# Mutating a minibinder against a Haladaptatus HTH DNA binding domain-containing protein

Target sequence: MKYVRLTLRHPPELRNPMRSFIMEHDAMERAELLNWNLSHADRDYVLFRIVGDTEAYEDAIEGEPLILAYELTPLSDASFYAYIEHAKRDVDDEFRTAFEGTSILVVPPITYTSDGAMRMELVGKAKDMNVVLEGLDSDIDMAVEQIGEYDTPQTRLWSELTERQQEALGIAVEVGYYDVPRESGVEAVAEELDCAASTASTHLRNAESKIVRELVYNT

Starting binder, 86 residues: GEAAFEAGMGLIREQHRKLRNGEVTPTQAVQRVKDMVRANVFSLKQLEELMKAFVQFFLSNDISDEEYDQANDLIALMNRQIRALR

Co-folded model of the target and the binder:
């Protein structure tokens, strides 16, 4: 099963007003669409995790005529859940129709950043993936960020590591290489890995690079 | 230029054919496309079309995780050039 990570940037005329609010208000950092229920004829139910000022968001959403109801649940000083009942809009369906008749699933979350990115992960069959990538509206800027084989989200990050990188990380944790303060050095990892210290160091650095890049991409 | 773009699209198709026939490894194919991208100047639209062709090539084949790493490094290179033109 194939996996693709995308970044989309819509022109202003195709943006949802609440997405535009995330981009334009300096108290807002991002919105993560965690789940949705679109089965009702009259409205959509959506769950967001929002990173930003709750009061600023609430003021904006109360002024939005297509928001039928909402409930905000604080998580921290700078984040909250937003459970939203949204009126249906034909314009909001344009991206969703790109998936009709395909095997493609969106893997939550869909992330909307303050710099205007819409980031998502798609999974499905290679043929249908190519149809979706070709079928996006030419007015939408699309960047393919990554491709691969799909596993679970946790297994996917782990599976992006080579077998040697996985082994090196497991040994490093076990011997206390990642402890604070550090319990052992790279030599202990290399001994268990049965390789030169420079080889073990390279495996750890490459694994760390993949993990850190993944964390930065998702924030 | 346009001549470089046509040659680049042809290179990607040739590497795809050779990979399917076992004449090249995915590593060799990625490196050849990477060298082509580094050696030329492309417009935004040209880079986007080269990216699509390259992505379709790798999505259509069963390749190893290490070979996906190499493909994704090239994707990152191409995205940096695309961002510089936007």

The target was an HTH DNA binding domain-containing protein from Haladaptatus, or possibly one domain of it. The site centred on the target strand running from D141 to E149, which offered backbone hydrogen-bonding groups, nonpolar V144 and I147, and several acidic side chains. Around it lay target K2 and V4 on another strand, and N130, E134, K210 and R213 on helices. The binder faced this surface with helices 3 and 4.

Every structure and binding outcome here was computed rather than measured. Each trial was compared with the parent, meaning the best design up to that point.

## Trial 1: Y68F

The binder was altered by Y68F, and its predicted grip stayed about as it was. On binder helix 4, Y68 had hydrogen-bonded to target K2 and E149 while lying against I147, G148 and E149. Phenylalanine lost the bonds but kept the packing, suggesting that the hydroxyl added little. The parent was retained.

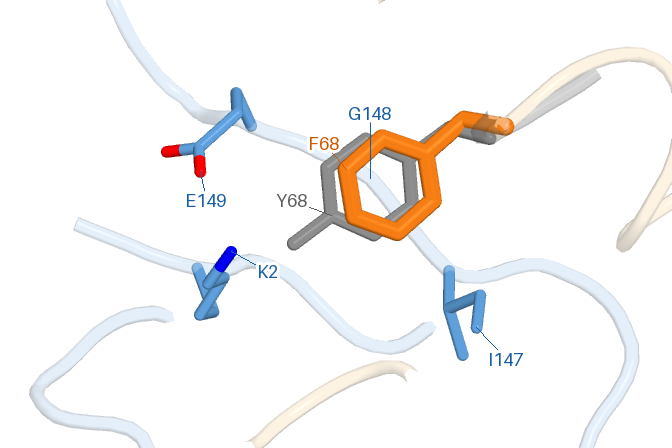
Y68F with the old side chain in gray, the new one in orange, and target K2, I147, G148 and E149 in blue. In every panel, a dashed line is a polar contact in that particular model; the text counts only contacts that most of the models share.

## Trial 2: V55A

Judged against the parent, the V55A variant's predicted hold was firmer. This helix 3 position touched target V144 with either side chain. Binder E48 gained contact with target D141 and M142, and binder M51 with V144, although binder L59 left target M129 and binder Y68 lost its bond to E149. The smaller residue may have let the helix settle better against the strand. V55A was carried forward.

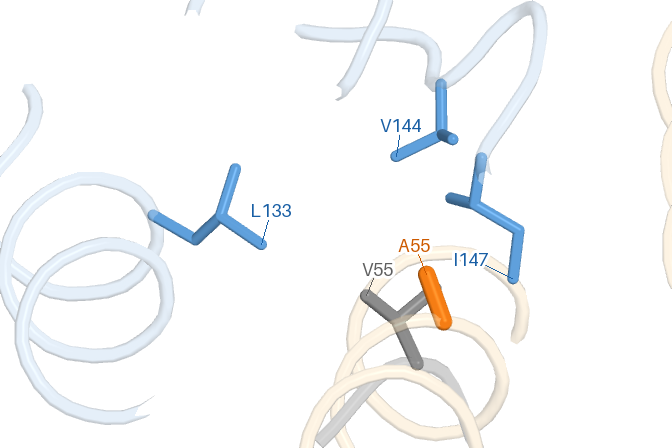
V55A with target L133, V144 and I147.

## Trial 3: Y68L

With Y68L applied, predicted binding went down. Leucine still met target I147 and G148, but lost the bond to K2 and the contact with E149. Salt bridges from binder D69 and D73 to target K210 and R213 also disappeared, and binder D62 came near the like-charged E149. A branched side chain probably covered this stretch less well than a flat ring, and Y68 stayed.

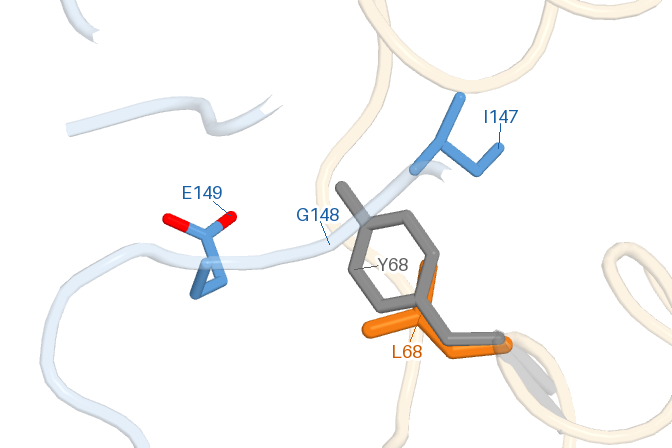
Y68L with target I147, G148 and E149, the old binder overlaid on the new pose.

## Trial 4: E48D

The E48D mutation loosened the modelled grip. On binder helix 3, E48 had rested against target D141 and M142 despite sharing a charge with D141. Aspartate only grazed M142 and A143, while binder K52 and R86 lost their packing against target L133 and R9, respectively. Shortening the side chain seemingly sacrificed useful reach without removing the charge, and it was not kept.

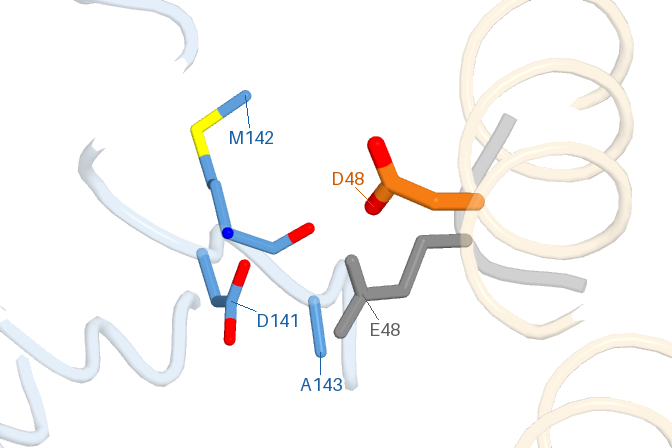
E48D with target D141, M142 and A143.

## Trial 5: D73P+R86N

Compared with the parent, D73P+R86N had a far looser predicted hold. Binder D73 on helix 4 had formed a salt bridge with target R213, and the binder's terminal R86 had leaned on target R9. The variant could not be placed reliably, leaving no new contacts to interpret. Proline may have disrupted the helix, but neither mutation was tested alone. Both were dropped.

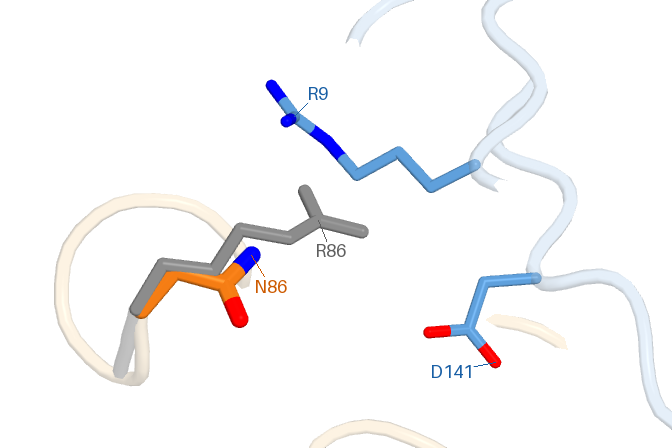
R86N with target R9 and D141, the variant overlaid on the earlier design's pose.

## Trial 6: L59D+N61W

When L59D+N61W was applied, computed binding fell. Binder L59 on helix 3 had nestled among target K2, V4 and I147, whereas aspartate merely brushed A126, K127 and N130. In the binder's following loop, W61 lay against K2 and I147, replacing the backbone hydrogen bond from N61 to K2. Binder E48, K52 and A55 also lost contacts. Putting a charge at a largely nonpolar patch was a plausible cause, though the mutations were not separated. Neither was kept.

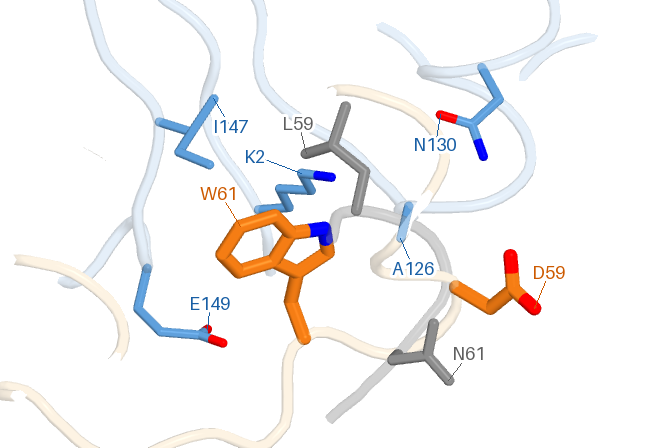
L59D+N61W with target K2, A126, N130, I147 and E149, the old binder overlaid on the new pose.

## Trial 7: Y68F

Y68F, now made in the parent carrying V55A, left the predicted grip much as it was and was not adopted. Phenylalanine kept target I147 and G148 but lost K2 and E149, and the salt bridges from binder D69 and D73 vanished. Leucine had suffered the same losses and fared worse, so those losses alone did not explain its result. The aromatic ring itself seemed to matter.

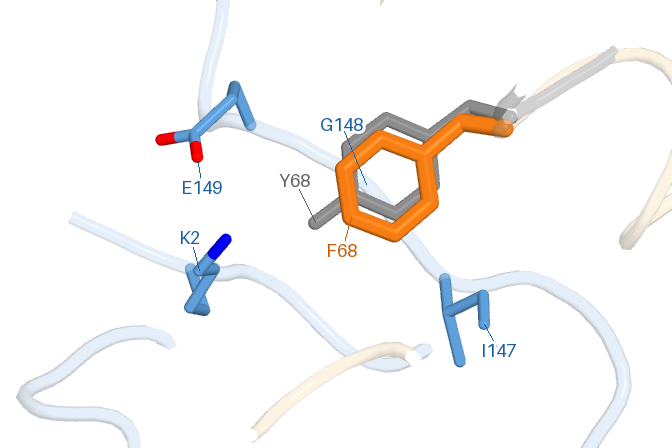
Y68F with target K2, I147, G148 and E149, the old binder overlaid on the new pose.

## Trial 8: N72E

Against the parent, the N72E variant's modelled hold was far looser. Binder N72 on helix 4 had touched target Q146 and hydrogen-bonded to the backbone of I147. With glutamate, no dependable binding arrangement emerged. A carboxylate cannot donate a hydrogen bond as an amide can, and its charge may have been unwelcome beside this acidic strand. N72 was retained.

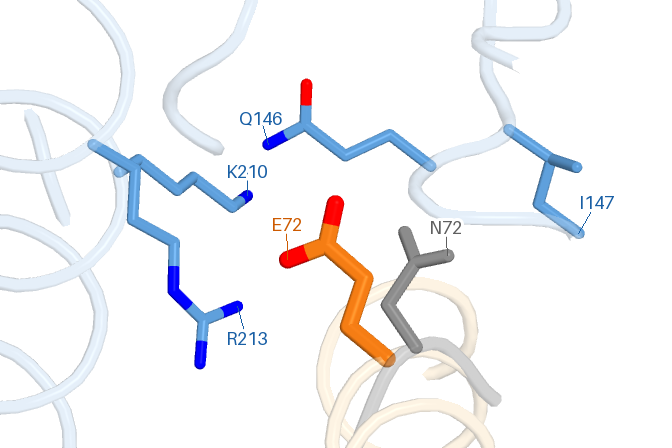
N72E with target Q146, I147, K210 and R213.

## Trial 9: E48Q

With E48Q applied, predicted binding stayed roughly flat. Glutamine replaced the like-charge encounter with target D141 by a hydrogen bond, but gave up glutamate's packing against D141 and M142. The gain and loss may have cancelled, and the parent stood.

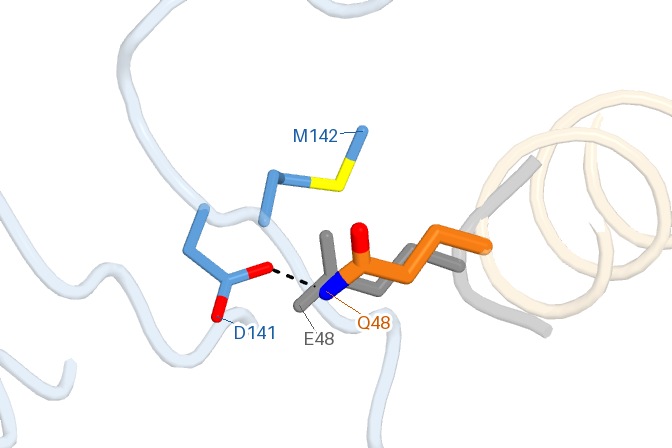
E48Q with target D141 and M142.

## Trial 10: K52H

Altering the binder by K52H kept its computed grip about the same. On helix 3, lysine had contacted target L133 and M142. Histidine left L133 but stayed against M142 and hydrogen-bonded to its backbone, apparently an even trade. K52 remained.

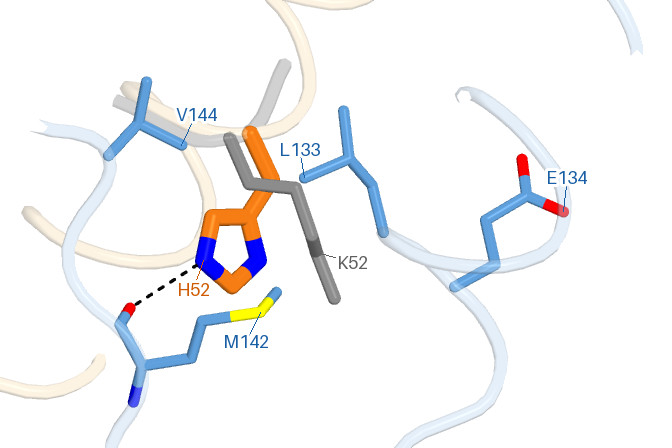
K52H with target L133, E134, M142 and V144.

## Trial 11: M51N+F58M

Judged against the parent, M51N+F58M had a far firmer predicted hold. Both positions lay on binder helix 3. M51 had touched target A143 and V144, while asparagine kept V144 and added a hydrogen bond to its backbone. Position 58 contacted target I147 before and after. Elsewhere, binder N79 gained a bond to target E145, and binder E48 lost contact with M142.

An amide suits exposed strand backbone, making N51 an attractive explanation, but flexible M58 might also have fitted I147 better. The gain could only be assigned to the pair, and both were carried forward.

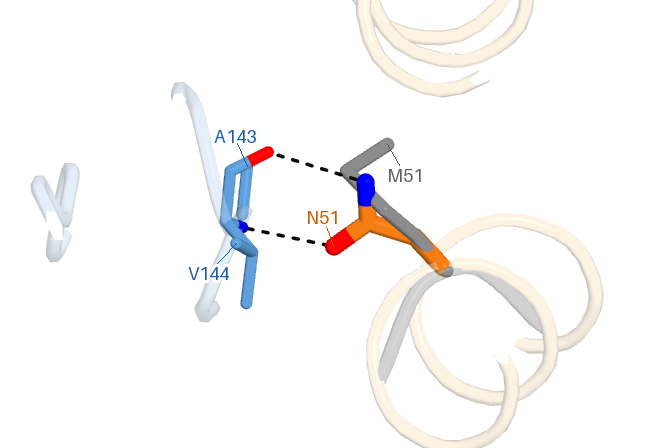
M51N with target A143 and V144.

## Trial 12: E48L

When E48L was applied, predicted binding went up. Leucine packed against target D141 and A143 without glutamate's like charge, although binder N79 lost its bond to target E145. Read alongside aspartate and glutamine in the earlier parent, this suggested that removing the charge helped when packing was also preserved. E48L joined the parent.

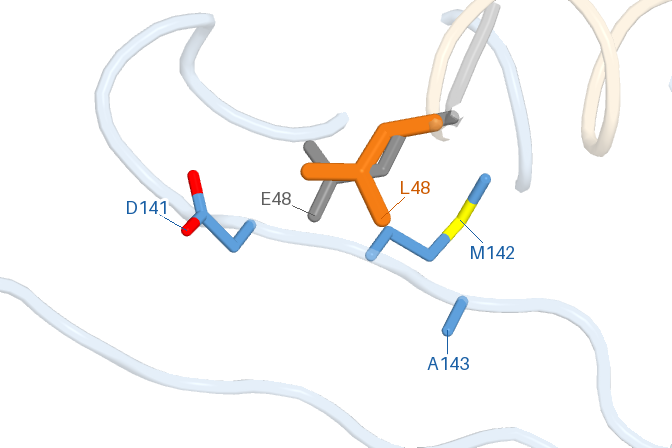
E48L with target D141, M142 and A143.

## Trial 13: N72T

The N72T mutation loosened the predicted grip. Threonine made no consistent target contact, giving up Q146 and the I147 backbone bond. Binder N61 lost its bond to target K2 and binder Y68 lost E149, while binder L59 picked up target A126, M129 and N130. Threonine was probably too short to reach the strand, and it was discarded.

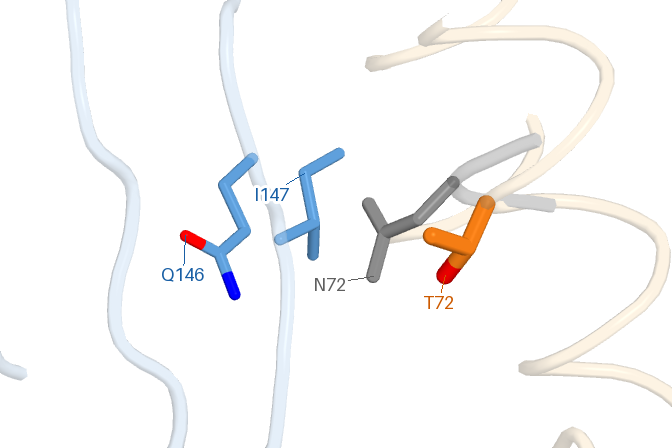
N72T with target Q146 and I147.

## Trial 14: V30I

Relative to the parent, the V30I variant's modelled hold was neither firmer nor looser. Neither side chain at this helix 2 position engaged the target consistently, which probably explained why an extra carbon mattered little. V30 stayed.

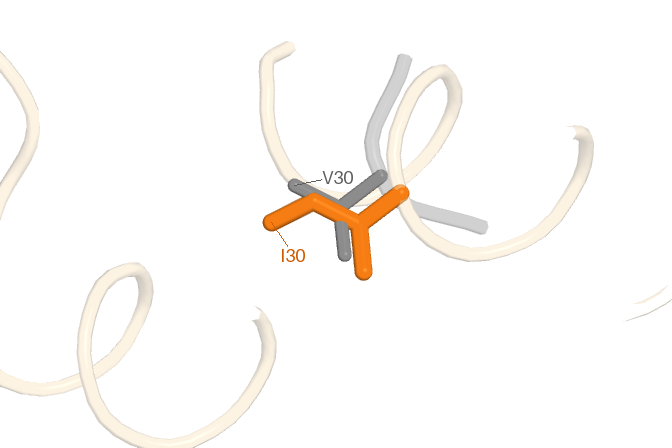
V30I, with no target residue near enough to draw.

## Trial 15: F57M

With F57M applied, computed binding stayed about level. Although position 57 sat on binder helix 3 among interface residues, neither phenylalanine nor methionine made a lasting target contact there. The parent was unchanged.

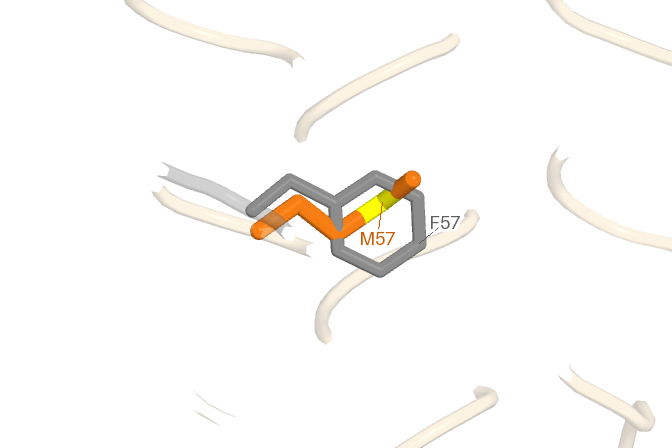
F57M, with no target residue close enough to show.

## Trial 16: N61F

Changing the binder by N61F left its predicted grip about where it was. The loop's backbone hydrogen bond to target K2 survived, consistent with it not needing the asparagine side chain. Binder D62 gained a salt bridge to K2 without evident overall benefit, and N61 was retained.

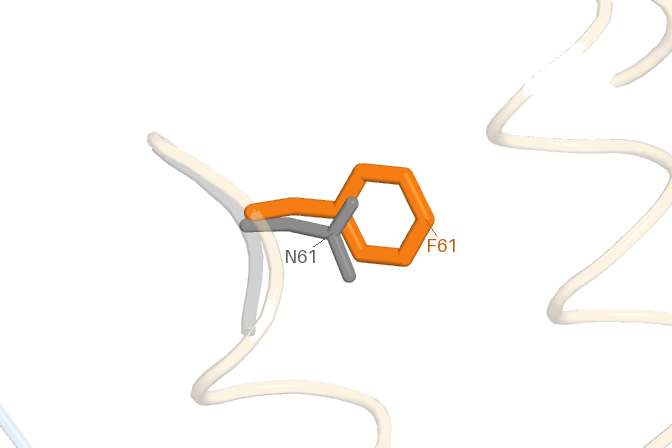
N61F, with no target residue within drawing range.

## Trial 17: N72F

Set against the parent, the N72F variant's predicted hold was looser. Phenylalanine left target Q146 and the I147 backbone to lie against S209, K210 and R213. As with threonine, binder N61 lost its bond to target K2, binder Y68 lost E149, and binder L59 gained M129 and N130. The new packing apparently could not replace the attachment to the strand, and the mutation was dropped.

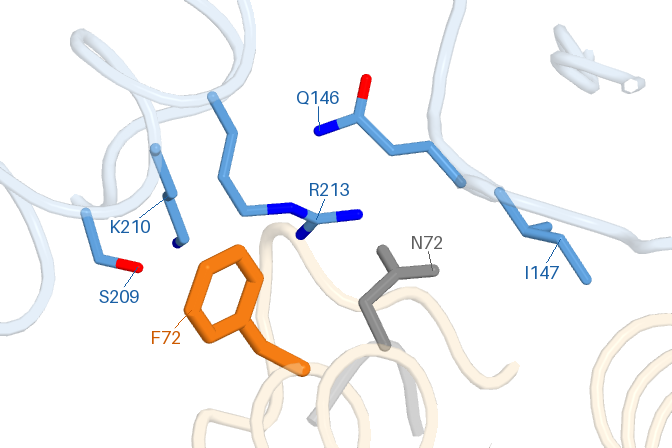
N72F with target Q146, I147, S209, K210 and R213.

## The final design: E48L+M51N+V55A+F58M

The best design was the one from trial 12. It was predicted to bind far better than the start, with a confidently modelled interface.

Final sequence: GEAAFEAGMGLIREQHRKLRNGEVTPTQAVQRVKDMVRANVFSLKQLLELNKAFAQFMLSNDISDEEYDQANDLIALMNRQIRALR

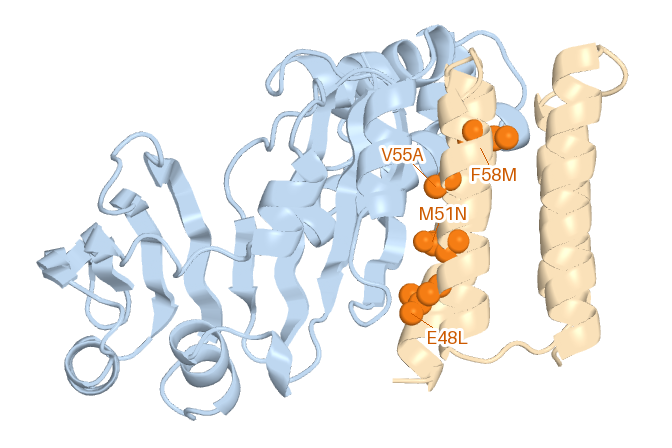
The whole final complex, with the target in pale blue, the binder in pale orange and the side chains of E48L+M51N+V55A+F58M as orange spheres.

## What this target wants from a binder

The predictions favored neutral amides that reached the target strand's backbone: binder N72 at I147, and binder N51 and N79 at V144. The evidence was strongest for N72, where every replacement tried did worse. N51 arrived only together with M58, and N79 was never varied.

Around those bonds, the models favored well-sized packing residues on the binder: leucine at 48 beside target D141 and A143, small alanine at 55 against V144, and an aromatic ring at 68 over I147 and G148. Binder M58, L59 and I75 completed the nonpolar cover of target I147, though none was tested alone.

The predictions argued against acidic residues at binder positions 48 and 72, and against trading the ring at 68 for leucine. Aspartate at 59 and proline at 73 also looked worth avoiding, with less certainty because each came with a second mutation.